# Edits to a nanobody designed against a Pseudomonas DUF3077 protein

The target was a DUF3077 domain-containing protein from Pseudomonas.

Target sequence: MKQPHTSNKTLGTTTFSTRGPSRQPLFRINPDIPIESALEHASSLLACIHELSLDAALGDAGKQSVWAVHHLSDMAKAILEDALSAGAAKNQLS

Starting nanobody, numbered sequentially rather than by an antibody scheme: EVQLLESGGGEVQPGGSLRLSCAASGFTLSKYLMSWYRQAPGKQREWVSVILPKGWTLYAESVKGRFTISRDNAKNTLYLQMSSLRAEDTAVYYCVRVSLGKGVPAGEAEFAWGQGTLVTVKP

Folding the sequences together gives this model.
Amino acid sequence: MKQPHTSNKTLGTTTFSTRGPSRQPLFRINPDIPIESALEHASSLLACIHELSLDAALGDAGKQSVWAVHHLSDMAKAILEDALSAGAAKNQLS
Amino acid sequence: EVQLLESGGGEVQPGGSLRLSCAASGFTLSKYLMSWYRQAPGKQREWVSVILPKGWTLYAESVKGRFTISRDNAKNTLYLQMSSLRAEDTAVYYCVRVSLGKGVPAGEAEFAWGQGTLVTVKP
Repeated sequence: MKQPHTSNKTLGTTTFSTRGPSRQPLFRINPDIPIESALEHASSLLACIHELSLDAALGDAGKQSVWAVHHLSDMAKAILEDALSAGAAKNQLS
Repeated sequence: EVQLLESGGGEVQPGGSLRLSCAASGFTLSKYLMSWYRQAPGKQREWVSVILPKGWTLYAESVKGRFTISRDNAKNTLYLQMSSLRAEDTAVYYCVRVSLGKGVPAGEAEFAWGQGTLVTVKP
């Protein structure tokens, strides 16, 4: 079935950066961001992660670079989750 | 022509397992965001899982730890291994390709949907 109906905006319900004793997330994905822009940003973060991970594997990175990979991964995951969930929510009338 | 053909659905007891397959043709599966969605009767469609071109995977919280998305690039096939199935997993499962770029309205992604395969978890 060809249902070209697309979600066009982020939901704004996915949070991230919940480390620490409070367990309250520090950040949330903003609602109403164009899906393409959100996914392109996630792609850019993954490219950064790739470069930092390679530097670490070659022995050129300190402990802070590993933490940067962790934090950027958390952010990229939140973007992907919010944007893909928006696709389901917006396309429920097919 | 892009085609997505799901298979592997069926009836299963609670706690059981199934593996869904999605044979892709007309494009190279490993170059796209490939995703599973599901829709229970009378419910809204929901996102289940995604695998990225570089192999990263992500899961909806409701299925994390029980479902595994994977692919076989040589067979151009996407998989969803489902285990510890529950009644609430009963749904039609859809294989979906997510595309970005020109040819879609600005700020939107193009979703290409398969026809779906039914998974029924008996009460």

All structures and outcomes described here were computed, and none was measured in an experiment.

## A106I

Ala106, in the binder's CDR3, only grazed target Glu36. Changing it to isoleucine lowered predicted affinity relative to the parent sequence, meaning the best design up to that point, so the edit was dropped. The variant could not be placed reliably on the target, which left the cause unclear.

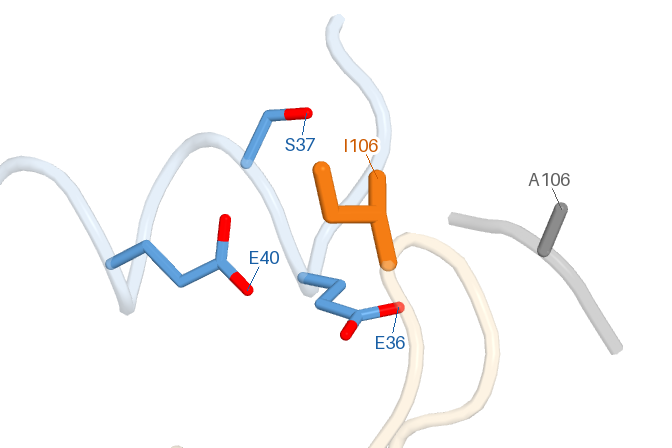
A106I is laid onto the earlier design's pose, with the old side chain gray, the new one orange, and target Glu36, Ser37 and Glu40 blue. The close-ups each come from a single predicted structure, whose polar contacts are dashed; the discussion ignores those that don't recur across predictions.

## V98L

Binder Val98, also in CDR3, made marginal contact with target Leu39 and Leu84. With leucine there, the modelled interaction got weaker. No dependable binding geometry emerged, though one possibility is that the longer side chain lacked room.

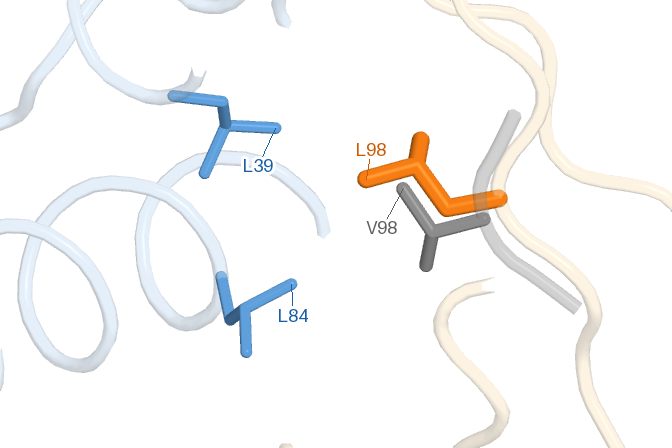
V98L is shown with target Leu39 and Leu84.

## F111S

The ring of Phe111 in the binder's CDR3 rested against target Gly87. Serine in its place was expected to reduce affinity, and the variant's position on the target was uncertain. Glycine leaves a helix backbone exposed, and a flat ring can probably cover such a patch better than a small polar group.

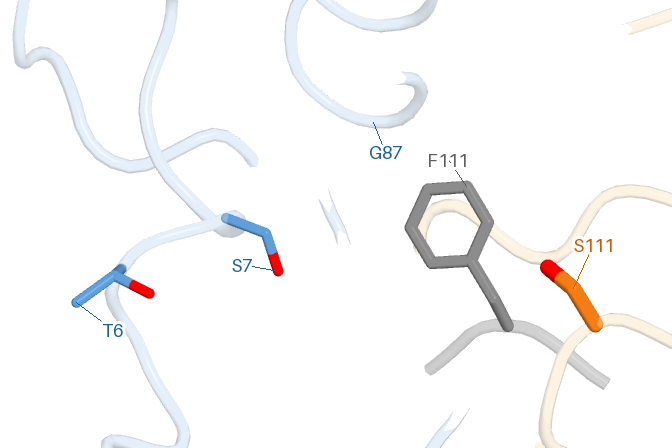
F111S appears beside target Thr6, Ser7 and Gly87.

## L33F

Leu33, in the binder's CDR1, scarcely reached target Leu39. When it became phenylalanine, predicted affinity rose, and this variant became the parent sequence.

The new ring packed against target Leu39, suggesting that it filled space the leucine had left open. Elsewhere, binder Ala109 gained a backbone hydrogen bond to target Asn8 and packing against target Ile35, which may also have helped.

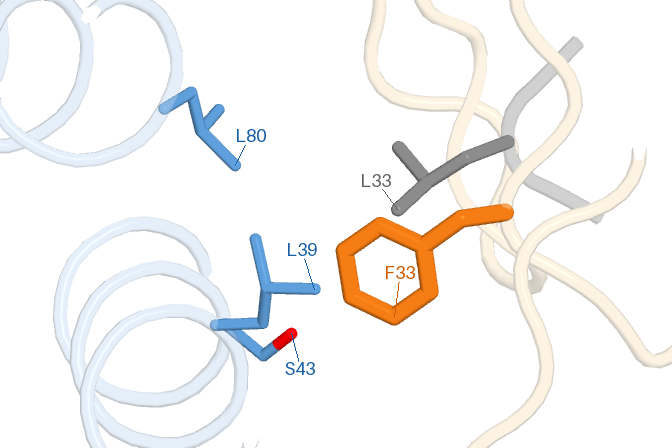
L33F is drawn with target Leu39, Ser43 and Leu80.

## F33W

Binder Phe33, which lay against target Leu39, was changed to tryptophan. The modelled interaction got stronger, and Trp33 was carried forward.

Its indole kept the contact with target Leu39 and also reached Ser43 and Leu80. The larger ring system probably helped by bridging separate helical segments of the target. Binder Gly107 regained the backbone-to-backbone hydrogen bonds with target Ile35 and Glu36 seen in the starting design, while binder Ala109 lost its packing against Ile35.

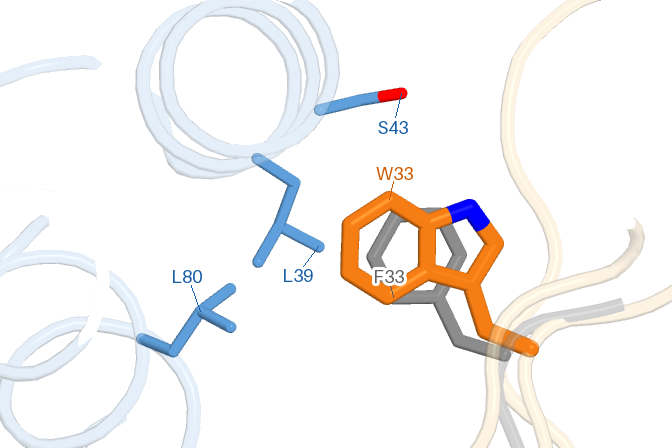
F33W is shown among target Leu39, Ser43 and Leu80.

## L100V

Leu100 in the binder's CDR3 sat against target Glu36 and Leu39. Shortening it to valine made predicted affinity fall sharply.

The binder shifted on the target, with Val100 now contacting target Leu39 and Glu40. The backbone of binder Gly101 gained a hydrogen bond to Glu40, but binder Glu110 came near the similarly charged target Glu36. Binder Leu52 lost its packing against target Ser43 and Leu46, and binder Leu58 also parted from Leu46. Leucine's reach may therefore have helped set the position of the whole nanobody.

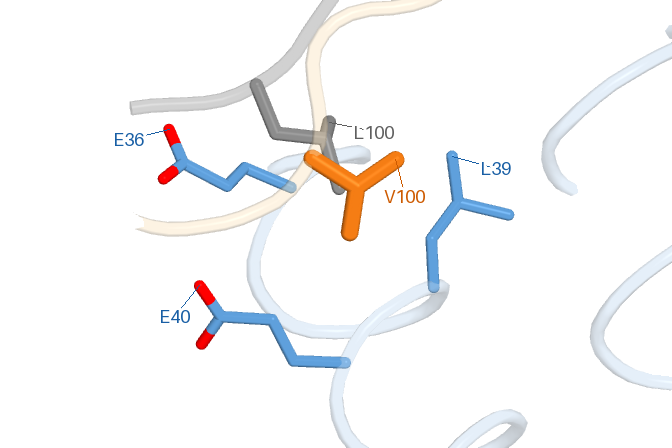
L100V appears with target Glu36, Leu39 and Glu40.

## W56F

Trp56, in the binder's CDR2, covered target Leu46, Ala47 and His50. Phenylalanine at this position weakened the modelled interaction.

The smaller ring reached only target Leu46. Binder Leu52 and Leu58 also lost contact with that residue, and Leu52 with target Ser43. The broad indole seems to have both covered this stretch of helix and supported the neighbouring packing.

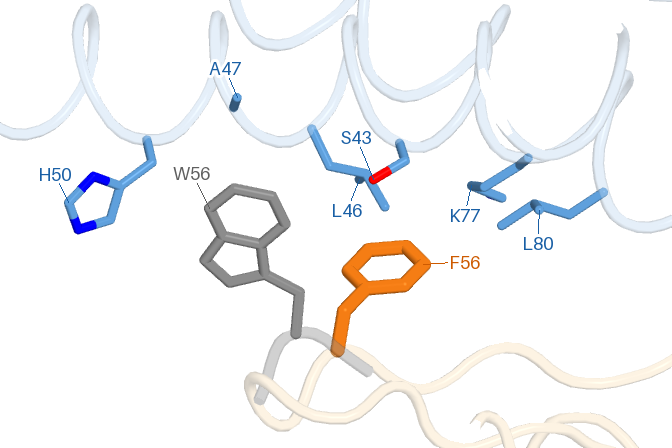
W56F is shown with target residues including Leu46, Ala47 and His50.

## W33Y

Tyrosine replaced binder Trp33, which had spanned target Leu39, Ser43 and Leu80. The edit was expected to reduce affinity greatly.

Tyr33 packed against target Leu39 and hydrogen-bonded to its backbone, but no longer covered Ser43 or Leu80. Binder Leu52 and Leu58 lost their contacts in the target's Ser43–Leu46 patch. New packing by binder Arg45 against target Ala88, and by binder Ala109 and Phe111 against target Ile35, did not compensate. The site apparently rewarded a broad nonpolar surface more than an added hydrogen bond.

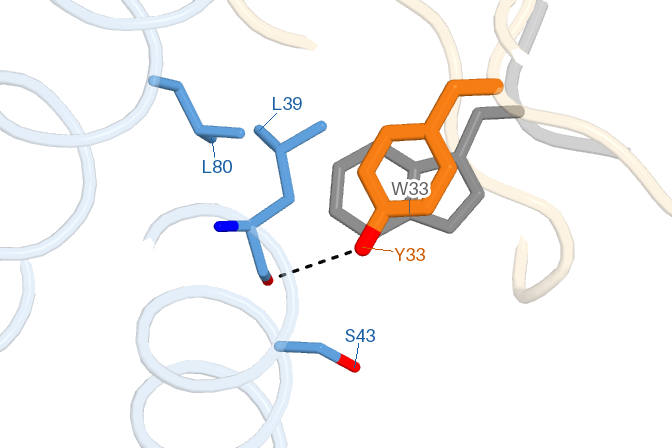
W33Y is drawn beside target Leu39, Ser43 and Leu80.

## G101R

Gly101 in the binder's CDR3 just brushed target Glu36. With arginine in its place, the modelled interaction got much weaker.

Despite their opposite charges, binder Arg101 and target Glu36 hardly met and formed no salt bridge. Binder Leu52 and Leu58 came away from the target's Ser43–Leu46 patch. Adding a side chain may have altered the loop and, through it, the seating of the binder.

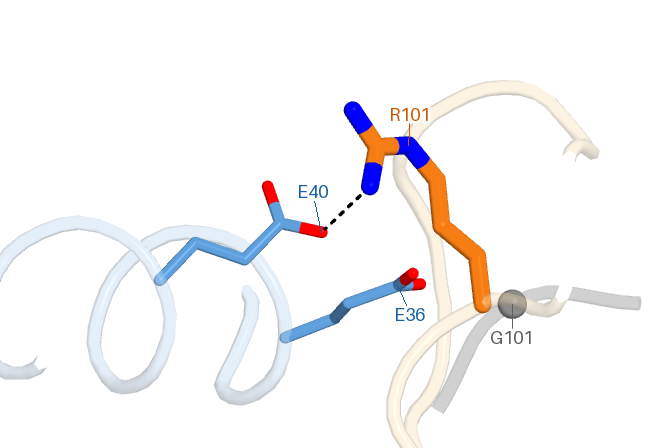
G101R appears with target Glu36 and Glu40.

## G101A

Binder Gly101, with its faint contact to target Glu36, was changed to alanine. Predicted affinity fell steeply, and no trustworthy arrangement of the complex was found. Since a methyl group was poorly tolerated, just as arginine was, the loop probably needed a backbone shape or a tight clearance that glycine allows.

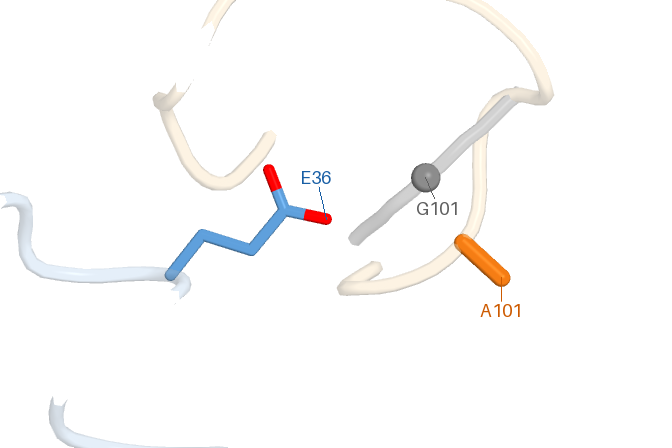
G101A is shown next to target Glu36.

## W56Y

This variant put tyrosine in place of binder Trp56, which lay across target Leu46, Ala47 and His50. Predicted affinity fell.

Tyrosine touched the same target residues, so the contacts did not explain the loss. Together with W56F, the result suggested that a single ring fitted this surface less fully than the indole.

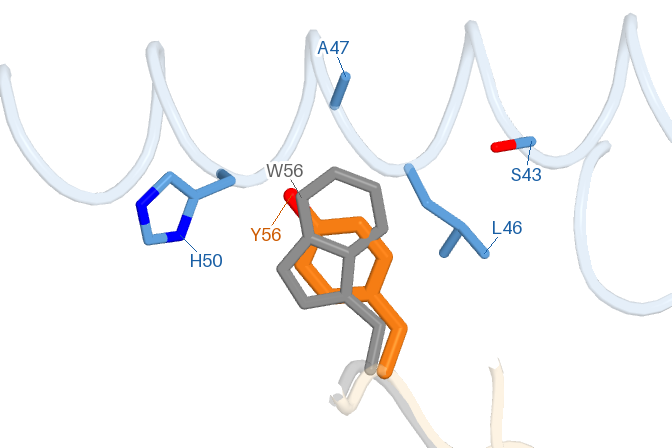
W56Y is drawn with target Ser43, Leu46, Ala47 and His50.

## L52F

Leu52 in the binder's CDR2 nestled against target Ser43 and Leu46. Phenylalanine there made the modelled interaction far weaker. The complex was too uncertain for new contacts to be assigned, but a rigid, larger ring may have crowded a patch already shared with binder Trp33 and Trp56.

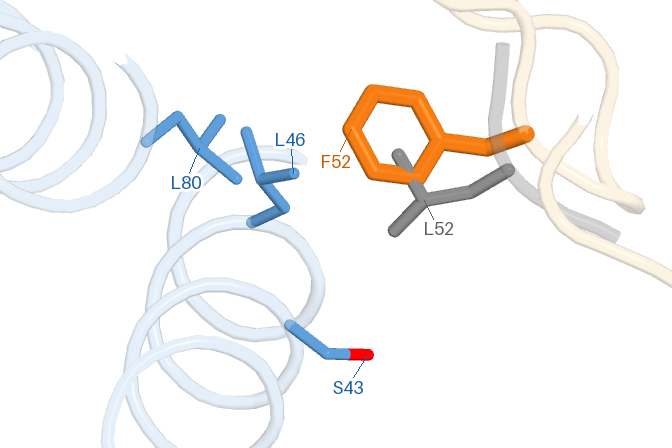
L52F appears among target Ser43, Leu46 and Leu80.

## P105T

Pro105, in the binder's CDR3, had only glancing contact with target Glu36. Its replacement by threonine was expected to reduce affinity.

Thr105 made no consistent contact with the target. Binder Gly107 lost its backbone hydrogen bond with target Ile35, and binder Leu52 its packing against target Leu46. Proline restricts backbone motion, so it may have contributed by holding the loop in shape.

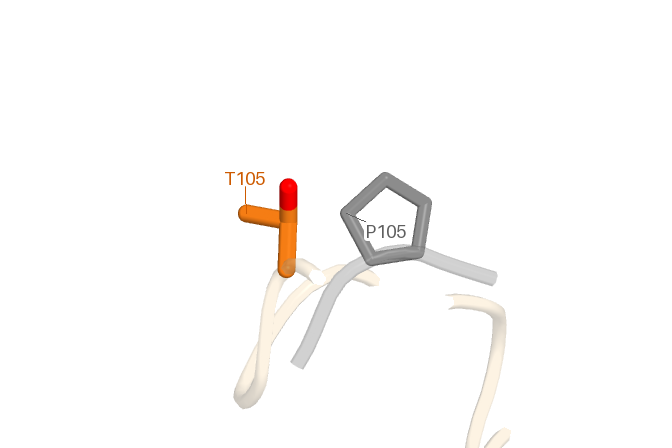
P105T is shown in close-up, with no target residue near enough to draw.

## L58H

Leu58 in the binder's CDR2 contacted target Leu46, Lys77 and Leu80. When histidine was substituted, the modelled interaction got weaker.

His58 stayed against target Lys77 and Leu80 but lost Leu46, as did binder Leu52. Binder Gly107 lost its backbone-to-backbone bonds with target Ile35 and Glu36, although binder Ala109 gained packing against Ile35. A polar ring was probably a poorer match for the target's leucines than an aliphatic side chain.

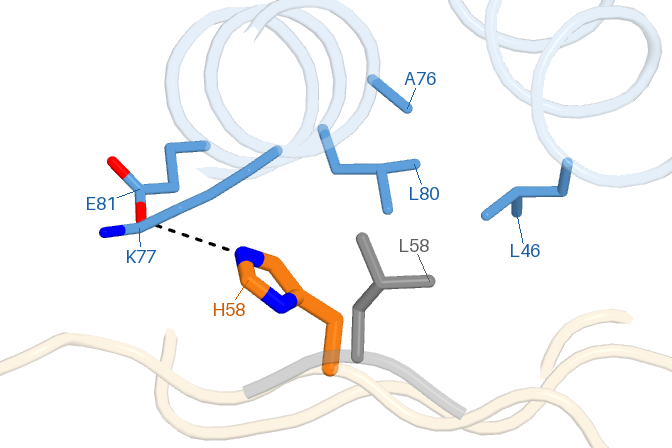
L58H is drawn with target residues including Leu46, Lys77 and Leu80.

## P105H

Histidine took the place of binder Pro105, which had lightly touched target Glu36. Predicted affinity went down.

Like threonine, histidine found no lasting partner on the target. The backbone of binder Gly107 lost a hydrogen bond to target Ile35 and another to Glu36. Both edits at position 105 thus disturbed Gly107, supporting the inference that proline positioned the nearby backbone.

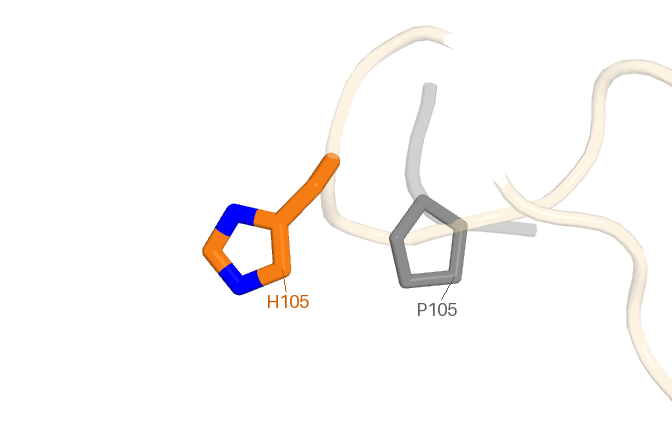
P105H appears without target residues, as none lies close enough to draw.

## G107N

Binder Gly107, in CDR3, hydrogen-bonded through its backbone to target Ile35 and Glu36. Asparagine at this position was expected to reduce affinity substantially, and the variant had no well-defined placement on the target. Backbone pairing requires a close approach, which a side chain could have obstructed.

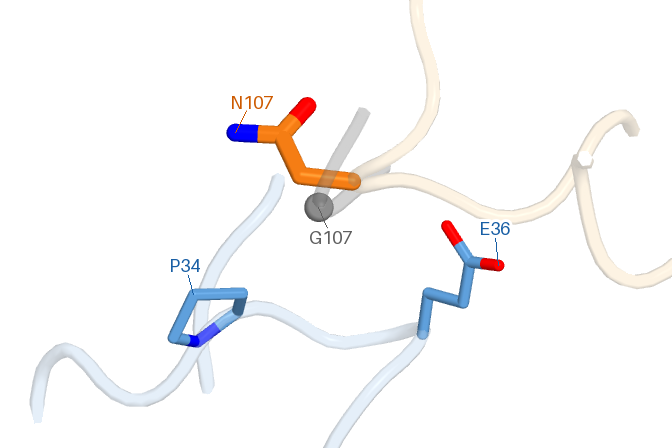
G107N is shown beside target Pro34 and Glu36.

## L100P

Proline replaced binder Leu100, whose side chain had packed against target Glu36 and Leu39. A large fall in predicted affinity followed.

The bound structure could not be modelled with confidence. Like valine, proline lacks leucine's reach, and its constrained backbone may additionally have distorted CDR3.

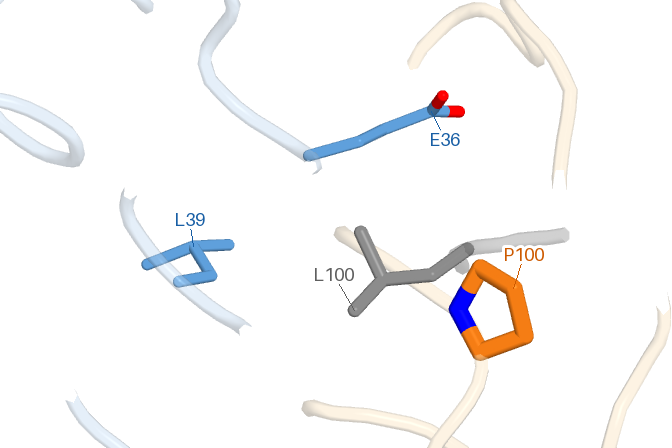
L100P is drawn with target Glu36 and Leu39.

## G107R

Binder Gly107, paired with the backbone of target Ile35 and Glu36, was changed to arginine. The modelled interaction weakened markedly.

Those hydrogen bonds disappeared, and Arg107 only skimmed target Glu36. Binder Glu108 gained a hydrogen bond to target Asn8, but binder Leu52, Trp56 and Leu58 lost contact with target Ser43, Ala47 and Leu46, respectively. As with asparagine, the likely problem was a side chain keeping the backbones apart.

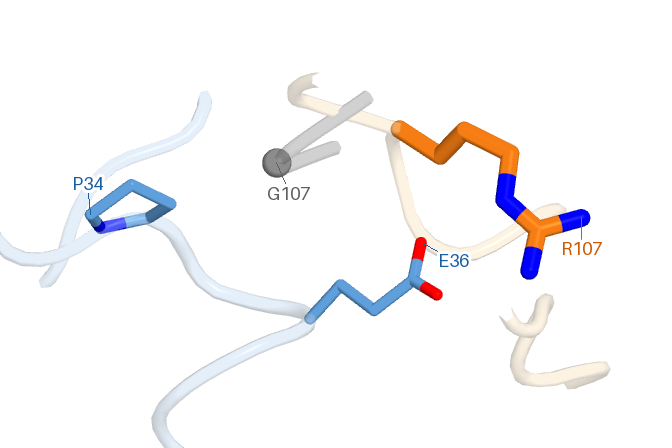
G107R appears next to target Pro34 and Glu36.

## L58V

Binder Leu58, lying against target Leu46, Lys77 and Leu80, was shortened to valine. This edit was expected to enhance affinity, and it was kept.

Val58 packed against the same target residues, so the contacts alone did not account for the gain. Unlike histidine, valine kept the position aliphatic, and its compact, β-branched shape may have suited the local backbone better than leucine.

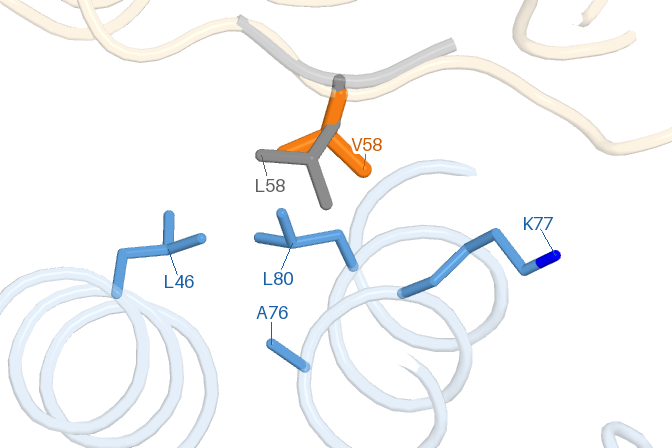
L58V is shown with target Leu46, Ala76, Lys77 and Leu80.

## The design with L33W and L58V

The best design overall carried Trp33 and Val58, and its predicted affinity was far higher than that of the starting nanobody. Its interface was modelled with moderate confidence.

Final sequence: EVQLLESGGGEVQPGGSLRLSCAASGFTLSKYWMSWYRQAPGKQREWVSVILPKGWTVYAESVKGRFTISRDNAKNTLYLQMSSLRAEDTAVYYCVRVSLGKGVPAGEAEFAWGQGTLVTVKP

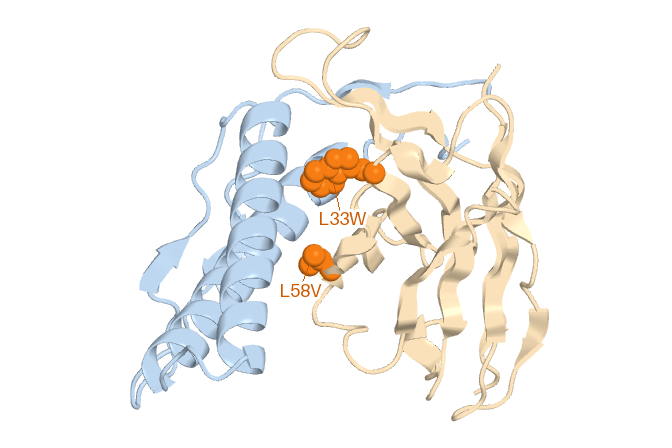
The whole final complex is shown with the target pale blue, the binder pale orange, and the side chains that differ from the start as orange spheres.

## What the predictions favored against this target

The predictions favored a well-fitted, largely nonpolar surface over the target's helices. Tryptophan was the best residue tried at binder position 33, where it spanned target Leu39, Ser43 and Leu80, and at position 56, where it covered target Leu46, Ala47 and His50. Beside these rings, aliphatic side chains did best: leucine at binder position 52 and valine at 58. A bulkier ring at 52 or a polar one at 58 was disfavored.

In the binder's CDR3, the predictions favored Leu100 against target Leu39 and Phe111 over target Gly87, and preferred Val98 and Ala106 to the larger residues tried. Loop shape also appeared important. Binder Gly101 and Pro105 hardly contacted the target, yet every replacement tried lowered predicted affinity, as did both replacements of binder Gly107, which paired with the backbone of target Ile35 and Glu36.

The binder's framework completed the modelled interface. Its Tyr37, Trp47 and Val50 gathered around target Leu84, its Arg45 and Trp113 lay against target Ala88, and its Glu61 formed a salt bridge with target Lys77, although binder Lys64 brought a like charge close by. These positions were not edited, so their preferences remained untested.

The predictions argued most strongly against adding side chains at binder positions 101 and 107, even a positive one near target Glu36, and against shortening binder Leu100, enlarging binder Leu52, or exchanging binder Trp33 for tyrosine.